Substitutions in a minibinder against an IclR family regulator

The target is an IclR family transcriptional regulator from Pasteurellaceae, possibly a single domain of it. Its binding site spans an exposed loop, neighboring strands and one face of a long helix.

Target sequence: MTELKGTDNKATRRVLNVIRALKGYSLGGLSNTEIAERLHESPVNITRALAVLIDEGFAIKLDNGRFALSIQVLQIATAHSNECNSAIDRVHQLNQRIAAGALN

The starting binder has 86 residues and three helices: SESLIERSKEIWKVLQKFLKSLIKKRRKSGNEKAVRDLRYLYKLMRRAFNKLESLLEDDEFDEEEIKSLIKEIEELIDRLFAFVAQ

In silico complex, binder last:
Amino acid sequence: MTELKGTDNKATRRVLNVIRALKGYSLGGLSNTEIAERLHESPVNITRALAVLIDEGFAIKLDNGRFALSIQVLQIATAHSNECNSAIDRVHQLNQRIAAGALN
Amino acid sequence: SESLIERSKEIWKVLQKFLKSLIKKRRKSGNEKAVRDLRYLYKLMRRAFNKLESLLEDDEFDEEEIKSLIKEIEELIDRLFAFVAQ
Repeated sequence: MTELKGTDNKATRRVLNVIRALKGYSLGGLSNTEIAERLHESPVNITRALAVLIDEGFAIKLDNGRFALSIQVLQIATAHSNECNSAIDRVHQLNQRIAAGALN
Repeated sequence: SESLIERSKEIWKVLQKFLKSLIKKRRKSGNEKAVRDLRYLYKLMRRAFNKLESLLEDDEFDEEEIKSLIKEIEELIDRLFAFVAQ
């Protein structure tokens, strides 16, 4: 039976590291060269990683030729935050109801 | 490809909706400090995005002013997500 593990694949890890490198550059983006310098990667490898991210809808190319994370990443992050806050609010409301009436 | 002004409008639209949702939830839970802090952050972000969009729409580019404003907006976004992580 094949064990399900994360693949030790440099190309896959590079794609994820490009996502991390684009943090903080959501408006202005980074050039291929800037990403390559930050990650200590060749520009060819970064171009390939960016192509994957763009094809999958996680990155975009801006009119100035720079690259940024897709708005979908921001939408995922804000949805996740909202979901966490809603769960916390439900627990808080339950605790208040217990304190206010059922046991006191 | 996406222009900077289209990008700015899209990001602000998502963040504005997110901020309004956060403020509403924190008000319902009675967290007045969080409401005050989030409203201040909303005000700062709205001003920064509006200024950037105004500069870009007028075609009177001071490239250094636009770069500085982009950096300010990126820092405000970081502050927002740091706020929600605490």

Initially, the binder's N-terminus pairs with a target strand, while its first and third helices surround target Leu27 in the loop and lie against target Leu74 and Thr78 on the helix. All structures and binding effects here are computed, not measured, and may be mistaken. Each mutant is made from the parent sequence, meaning the best binder so far.

Mutant 1. Carrying V14Y, K25N and I73F, the binder is predicted to bind far worse than the parent sequence. Binder Val14 originally sits against target Ile71, Leu74 and Gln75, where tyrosine may be too bulky. The mutant has no reliable placement, however, and the other substitutions could contribute.

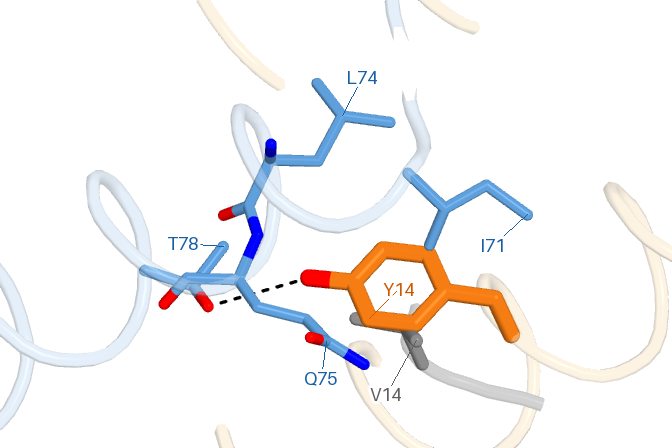
V14Y beside target Ile71, Leu74 and Gln75, with the old side chain gray, the new one orange and target residues blue. In every panel, a dashed line is a polar contact in that particular model; only those that persist from model to model count as bonds in the text.

Mutant 2. The status of L22N with F81H is diminished predicted affinity. Binder Phe81 rests on target Leu74 and Thr78, whereas histidine only grazes that leucine, suggesting that a polar ring suits this patch poorly. Binder position 22 stays peripheral.

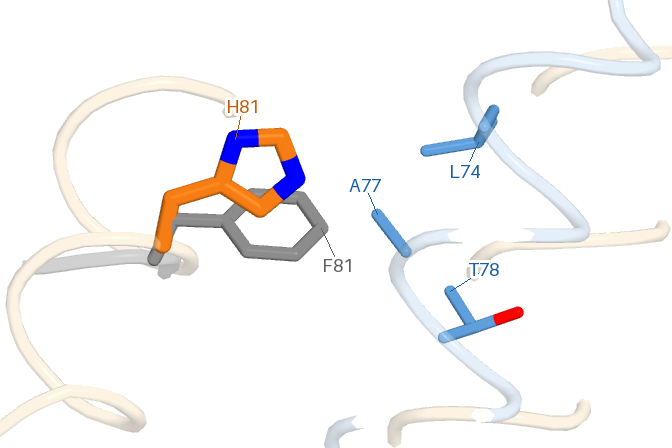
F81H beside target Leu74, Ala77 and Thr78.

Mutant 3. If we introduce E10L and L15D, we see much looser predicted binding, with no dependable pose. In the parent sequence, Glu10 meets target Ile71 and Leu15 meets target Leu74. Burying a charged aspartate against leucine is probably costly.

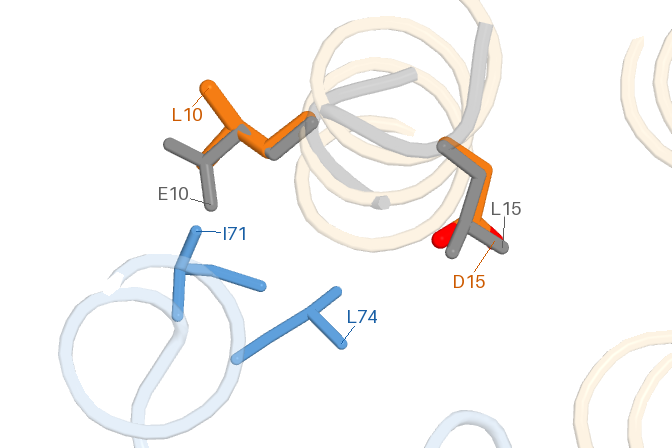
E10L and L15D beside target Ile71 and Leu74.

Mutant 4. What R7N and L15F produce is far weaker predicted binding. Binder Arg7 hydrogen-bonds to the backbone of target Ser26 and Leu69. Asparagine may be too short to bridge them, and phenylalanine may crowd target Leu74, but the mutant's placement is uncertain.

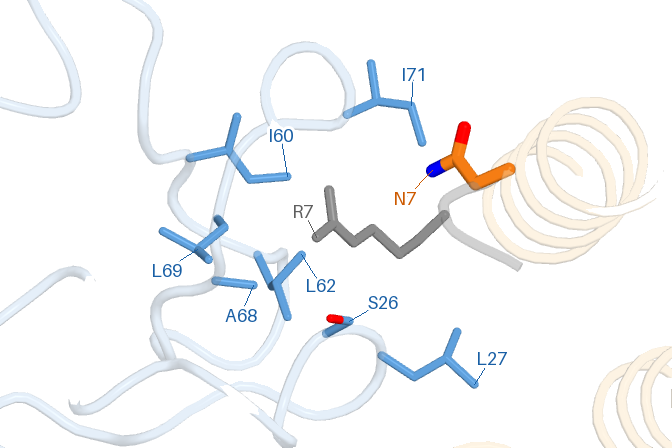
R7N, overlaid on the parent pose, near target Ser26, Ile60 and Leu69.

Mutant 5. With S29R and I66V, the binder is predicted to hold the target more firmly. Binder Ser29 has no steady contact, but arginine reaches along the target helix, hydrogen-bonding to Asn85, lying against Ile88 and forming a salt bridge with Asp89. This plausibly explains the gain, although I66V, away from the interface, is not tested separately. Both substitutions carry forward.

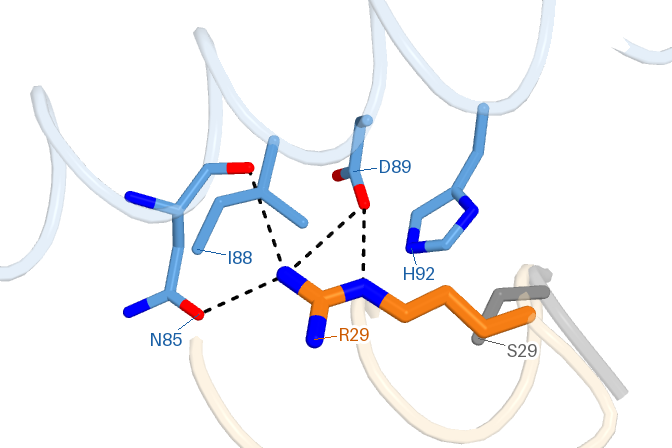
S29R beside target Asn85, Ile88, Asp89 and His92.

Mutant 6. Carrying L52F and E74D, the binder is expected to bind much like the parent sequence. Binder Phe52 meets target Leu27 more fully than leucine does, and Asp74 preserves hydrogen bonds to the target loop's backbone. Binder Leu4 and Ile70 lose contact with Leu27, perhaps offsetting any gain. Neither substitution is kept.

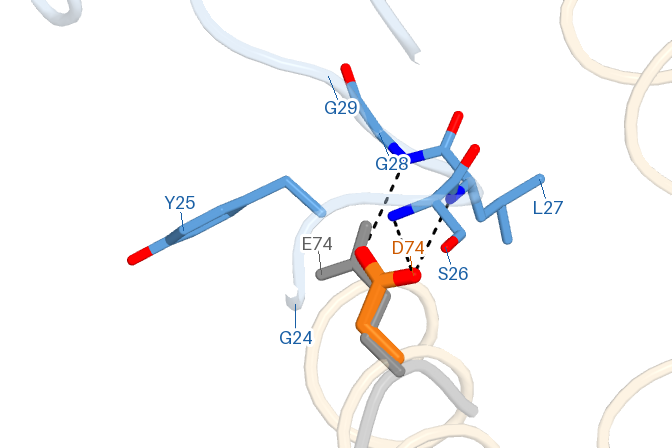
E74D beside the target loop from Gly24 to Gly29.

Mutant 7. For L15Q with R29M, computed affinity falls below that of the parent sequence. Methionine still touches target Asp89 but cannot supply arginine's salt bridge or its hydrogen bond to target Asn85. Glutamine also gives up close hydrophobic contact with target Leu74.

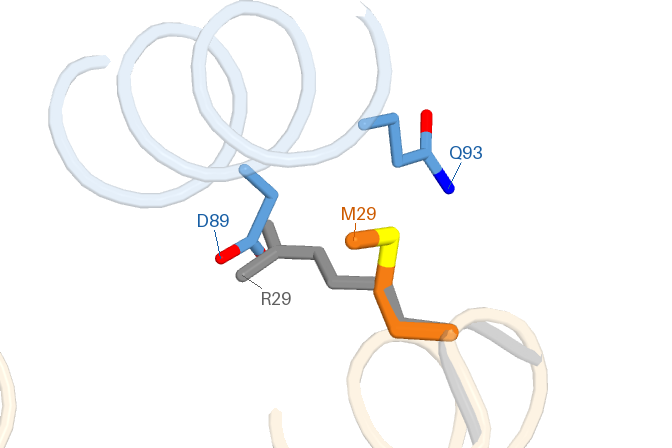
R29M near target Asp89 and Gln93, with the parent binder overlaid on the new pose.

Mutant 8. If we introduce S3H and V14M, we see far looser modelled binding and no trustworthy pose. Binder Ser3 only brushes target Asp63, while Val14 nestles against the target helix, so crowding by the longer methionine is a reasonable guess.

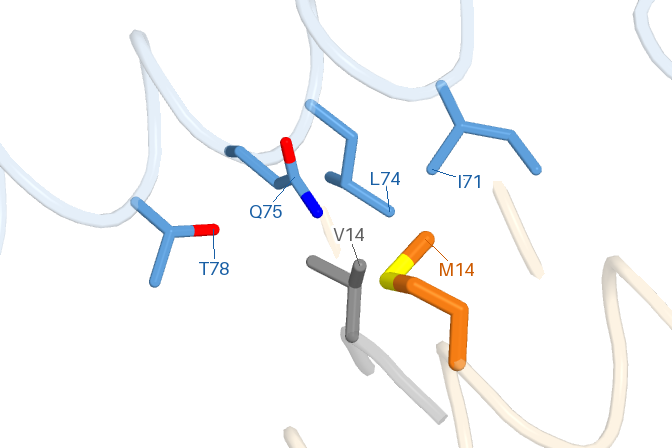
V14M beside target Ile71, Leu74, Gln75 and Thr78.

Mutant 9. What F18Y and I73Y produce is weaker predicted binding. Binder Tyr18 keeps phenylalanine's contacts and adds a hydrogen bond to target Ser81, while Tyr73 stays on target Leu27. Binder Phe81 loses target Ala77, but otherwise the contacts do not explain the decline.

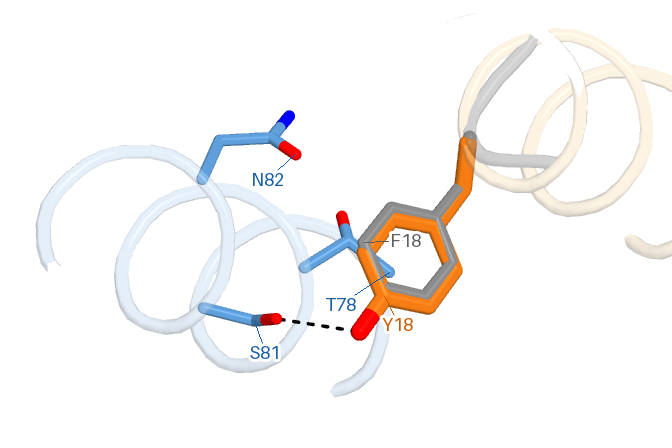
F18Y beside target Thr78, Ser81 and Asn82.

Mutant 10. With R7H, F18A and E64A, the binder is predicted to hold on less firmly. Histidine keeps the hydrogen bond to target Ser26 but loses that to Leu69. Binder Ala18 reaches target Thr78 but no longer Ser81 or Asn82. Either loss could matter, whereas binder position 64 remains outside the interface.

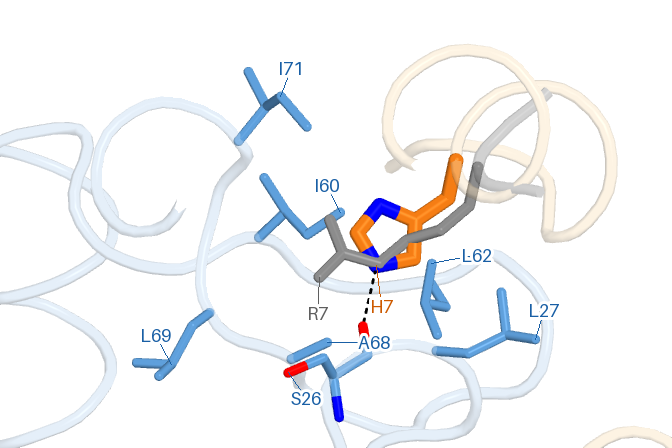
R7H among target Ser26, Leu27, Ile60 and Leu69.

Mutant 11. Carrying L52F and V84A, the binder is predicted to bind better than the parent sequence. Binder Phe52 settles against target Leu27, and Ala84 skims target Ser81 and Asn85. Elsewhere, binder Ser21 gains a hydrogen bond to target Asn82. Since L52F brings no net gain in mutant 6, the smaller alanine may help the helices settle, though neither substitution is isolated. Both carry forward.

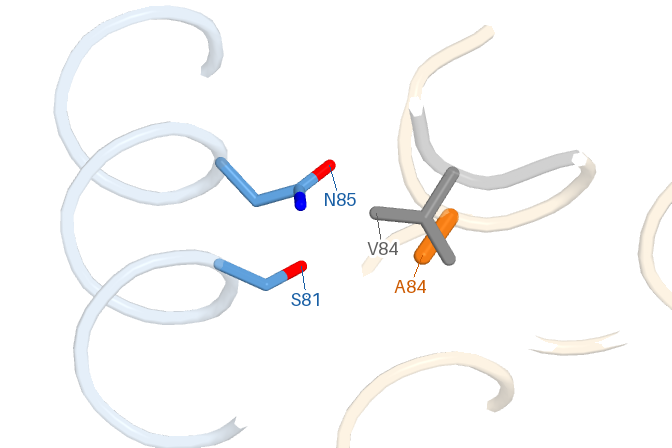
V84A beside target Ser81 and Asn85.

Mutant 12. The status of S1N with S8F is sharply diminished predicted affinity. Binder position 1 still touches target Asp63. Phe8 now presses on target Leu27, but binder Arg7, Glu10 and Ile11 lose contact with target Leu27, Ile71 and Ser26, respectively. The ring may wedge the first helix away.

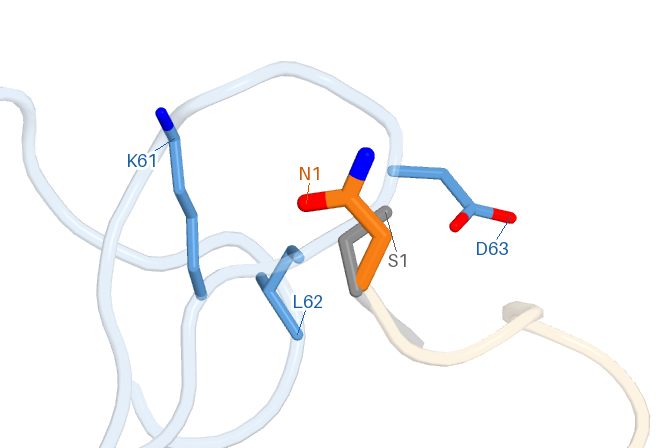
S1N beside target Lys61, Leu62 and Asp63.

Mutant 13. If we introduce F18I and S21R, we see much looser computed binding. Isoleucine retains target Thr78 but cannot match the ring's reach to Ser81 and Asn82, and arginine loses serine's hydrogen bond to that asparagine. Binder Leu15, Lys25 and Arg26 also lose contacts, suggesting disruption along the first helix.

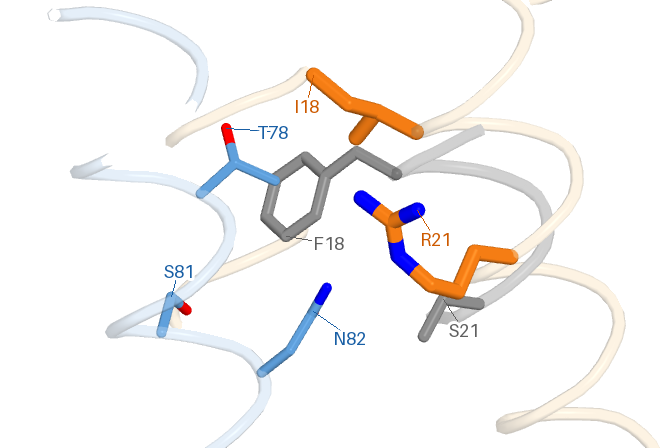
F18I and S21R beside target Thr78, Ser81 and Asn82.

Mutant 14. What S3T, K25S and K67E produce is tighter predicted binding. Binder Thr3 makes fuller contact with target Asp63, and Ser25 trades lysine's contact with target Asn85 for a hydrogen bond to Asp89. Binder position 67, previously unengaged, now forms a salt bridge with target Arg66, as its reversed charge allows. Any of these may contribute, and all carry forward.

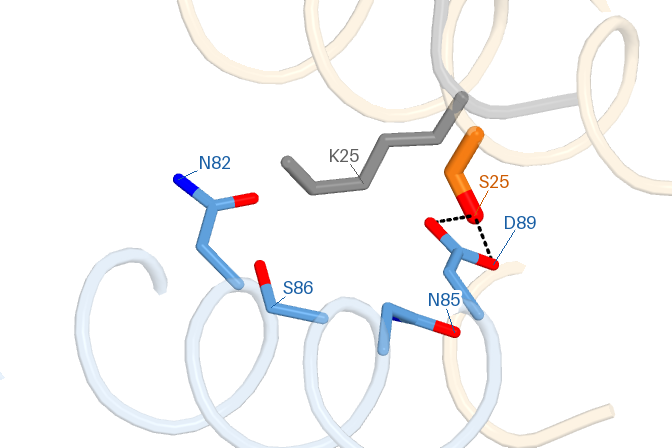
K25S beside target Asn82, Asn85, Ser86 and Asp89.

Mutant 15. With S21G and I73Y, the binder is expected to hold on far less firmly, and its placement is unresolved. Binder Ser21 now hardly meets target Asn82, but glycine may destabilize the binder's helix. Tyrosine, also present at 73 in mutant 9, may fit poorly beside target Leu27.

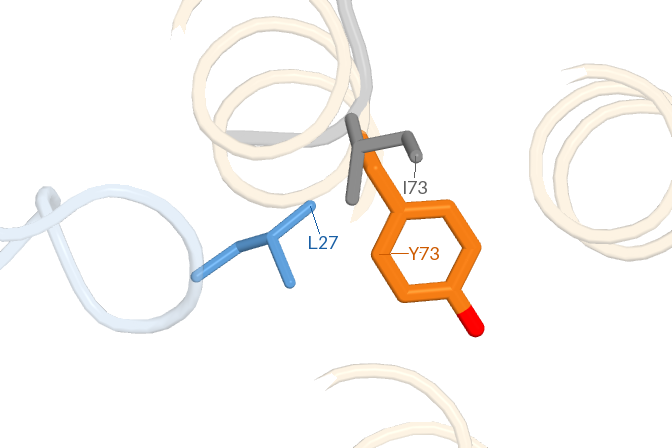
I73Y, overlaid on the parent pose, beside target Leu27.

Mutant 16. Carrying T3L, R29Y and I73N, the binder is predicted to bind far worse, with no credible pose. Tyrosine cannot reproduce binder Arg29's salt bridge with target Asp89, and asparagine puts a polar group where isoleucine meets target Leu27. Both are plausible causes.

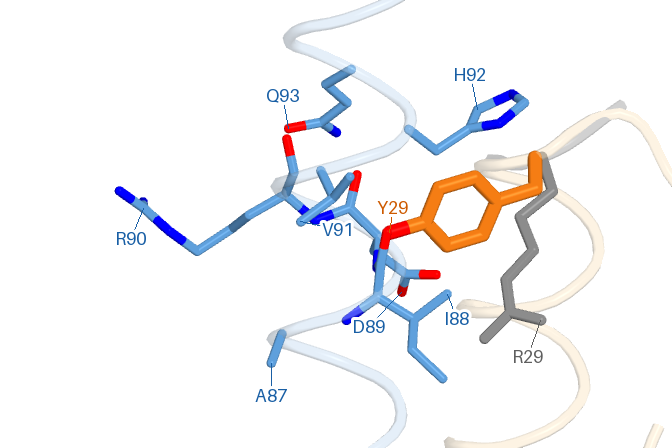
R29Y, overlaid on the parent pose, near target Ile88, Asp89 and His92.

Mutant 17. For R29Q with E74Q, computed affinity drops steeply, leaving no reliable complex. Each substitution removes a charge: binder Arg29 pairs with target Asp89, and Glu74 hydrogen-bonds to the backbone of target Ser26, Leu27 and Gly28. Neutral amides probably serve these roles less well.

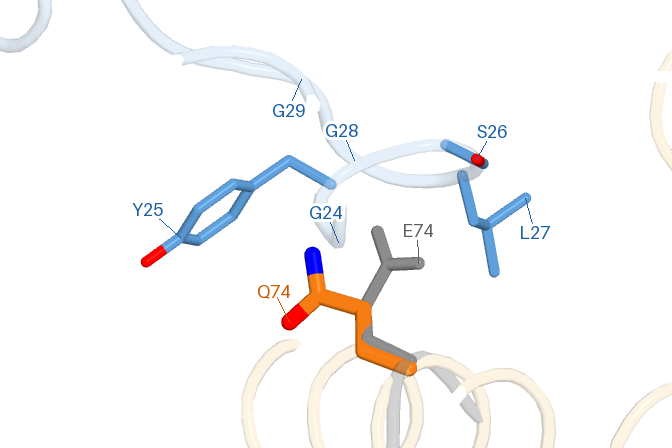
E74Q, overlaid on the parent pose, beside target Gly24 through Gly29.

Mutant 18. If we introduce R7S and I70V, we see far looser predicted binding and an uncertain pose. Serine is probably too short for arginine's bridge between target Ser26 and Leu69, while valine trims a side chain that rests on target Gly28.

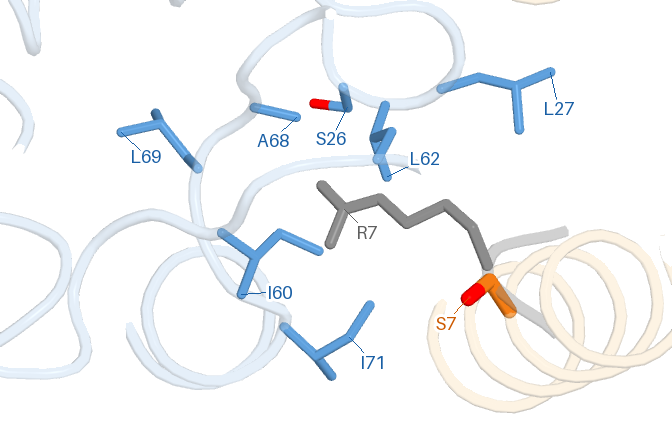
R7S, overlaid on the parent pose, near target Ser26, Leu62 and Leu69.

Mutant 19. What L4F and R26Q produce is much weaker modelled binding. Binder Leu4 lies against target Asn64 and shares a backbone hydrogen bond with Asp63, while binder Arg26 hydrogen-bonds to target Asn85. Added bulk or lost reach could be responsible, but no dependable structure settles the matter.

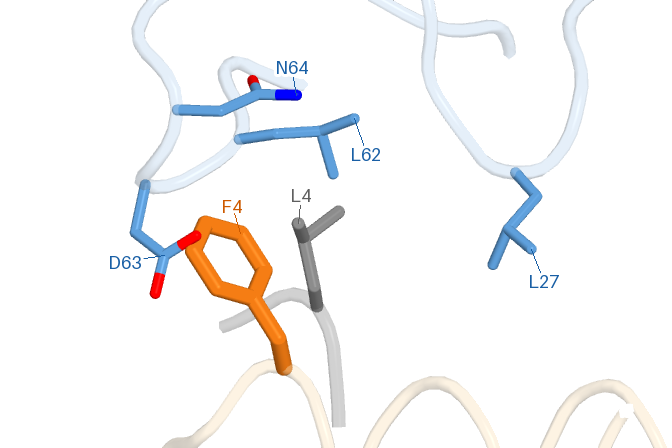
L4F, overlaid on the parent pose, near target Leu27, Asp63 and Asn64.

The best design overall is mutant 14, which carries S3T, K25S, S29R, L52F, I66V, K67E and V84A and is predicted to bind far better than the starting binder.

Final sequence: SETLIERSKEIWKVLQKFLKSLIKSRRKRGNEKAVRDLRYLYKLMRRAFNKFESLLEDDEFDEEEVESLIKEIEELIDRLFAFAAQ

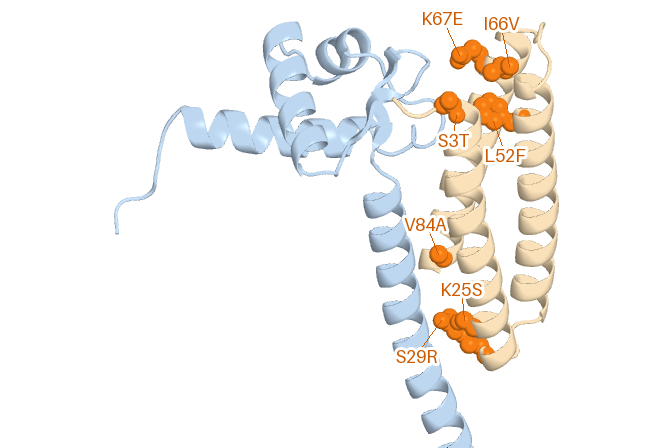
The final complex, with the target pale blue, the binder pale orange and side chains that differ from the start as orange spheres.

The predictions favor a hydrophobic center, with binder Ile11, Phe52 and Ile73 around target Leu27. Along the target helix, from Leu74 to Asn82, they favor a compact valine at binder position 14, leucine at 15 and phenylalanine at 18 and 81.

Around this center, they favor polar anchors: arginine at binder position 7 to bridge the backbone of target Ser26 and Leu69, a carboxylate at 74 for the target loop, and arginine at 29 opposite target Asp89. Binder Ser25 near that aspartate and Glu67 opposite target Arg66 may add support.

They disfavor extra bulk at binder positions 8 and 14, polar side chains at 15, 73 and 81, aromatic rings at 73, and loss of the anchors' charges. Because every mutant combines substitutions, each single-position preference remains an inference.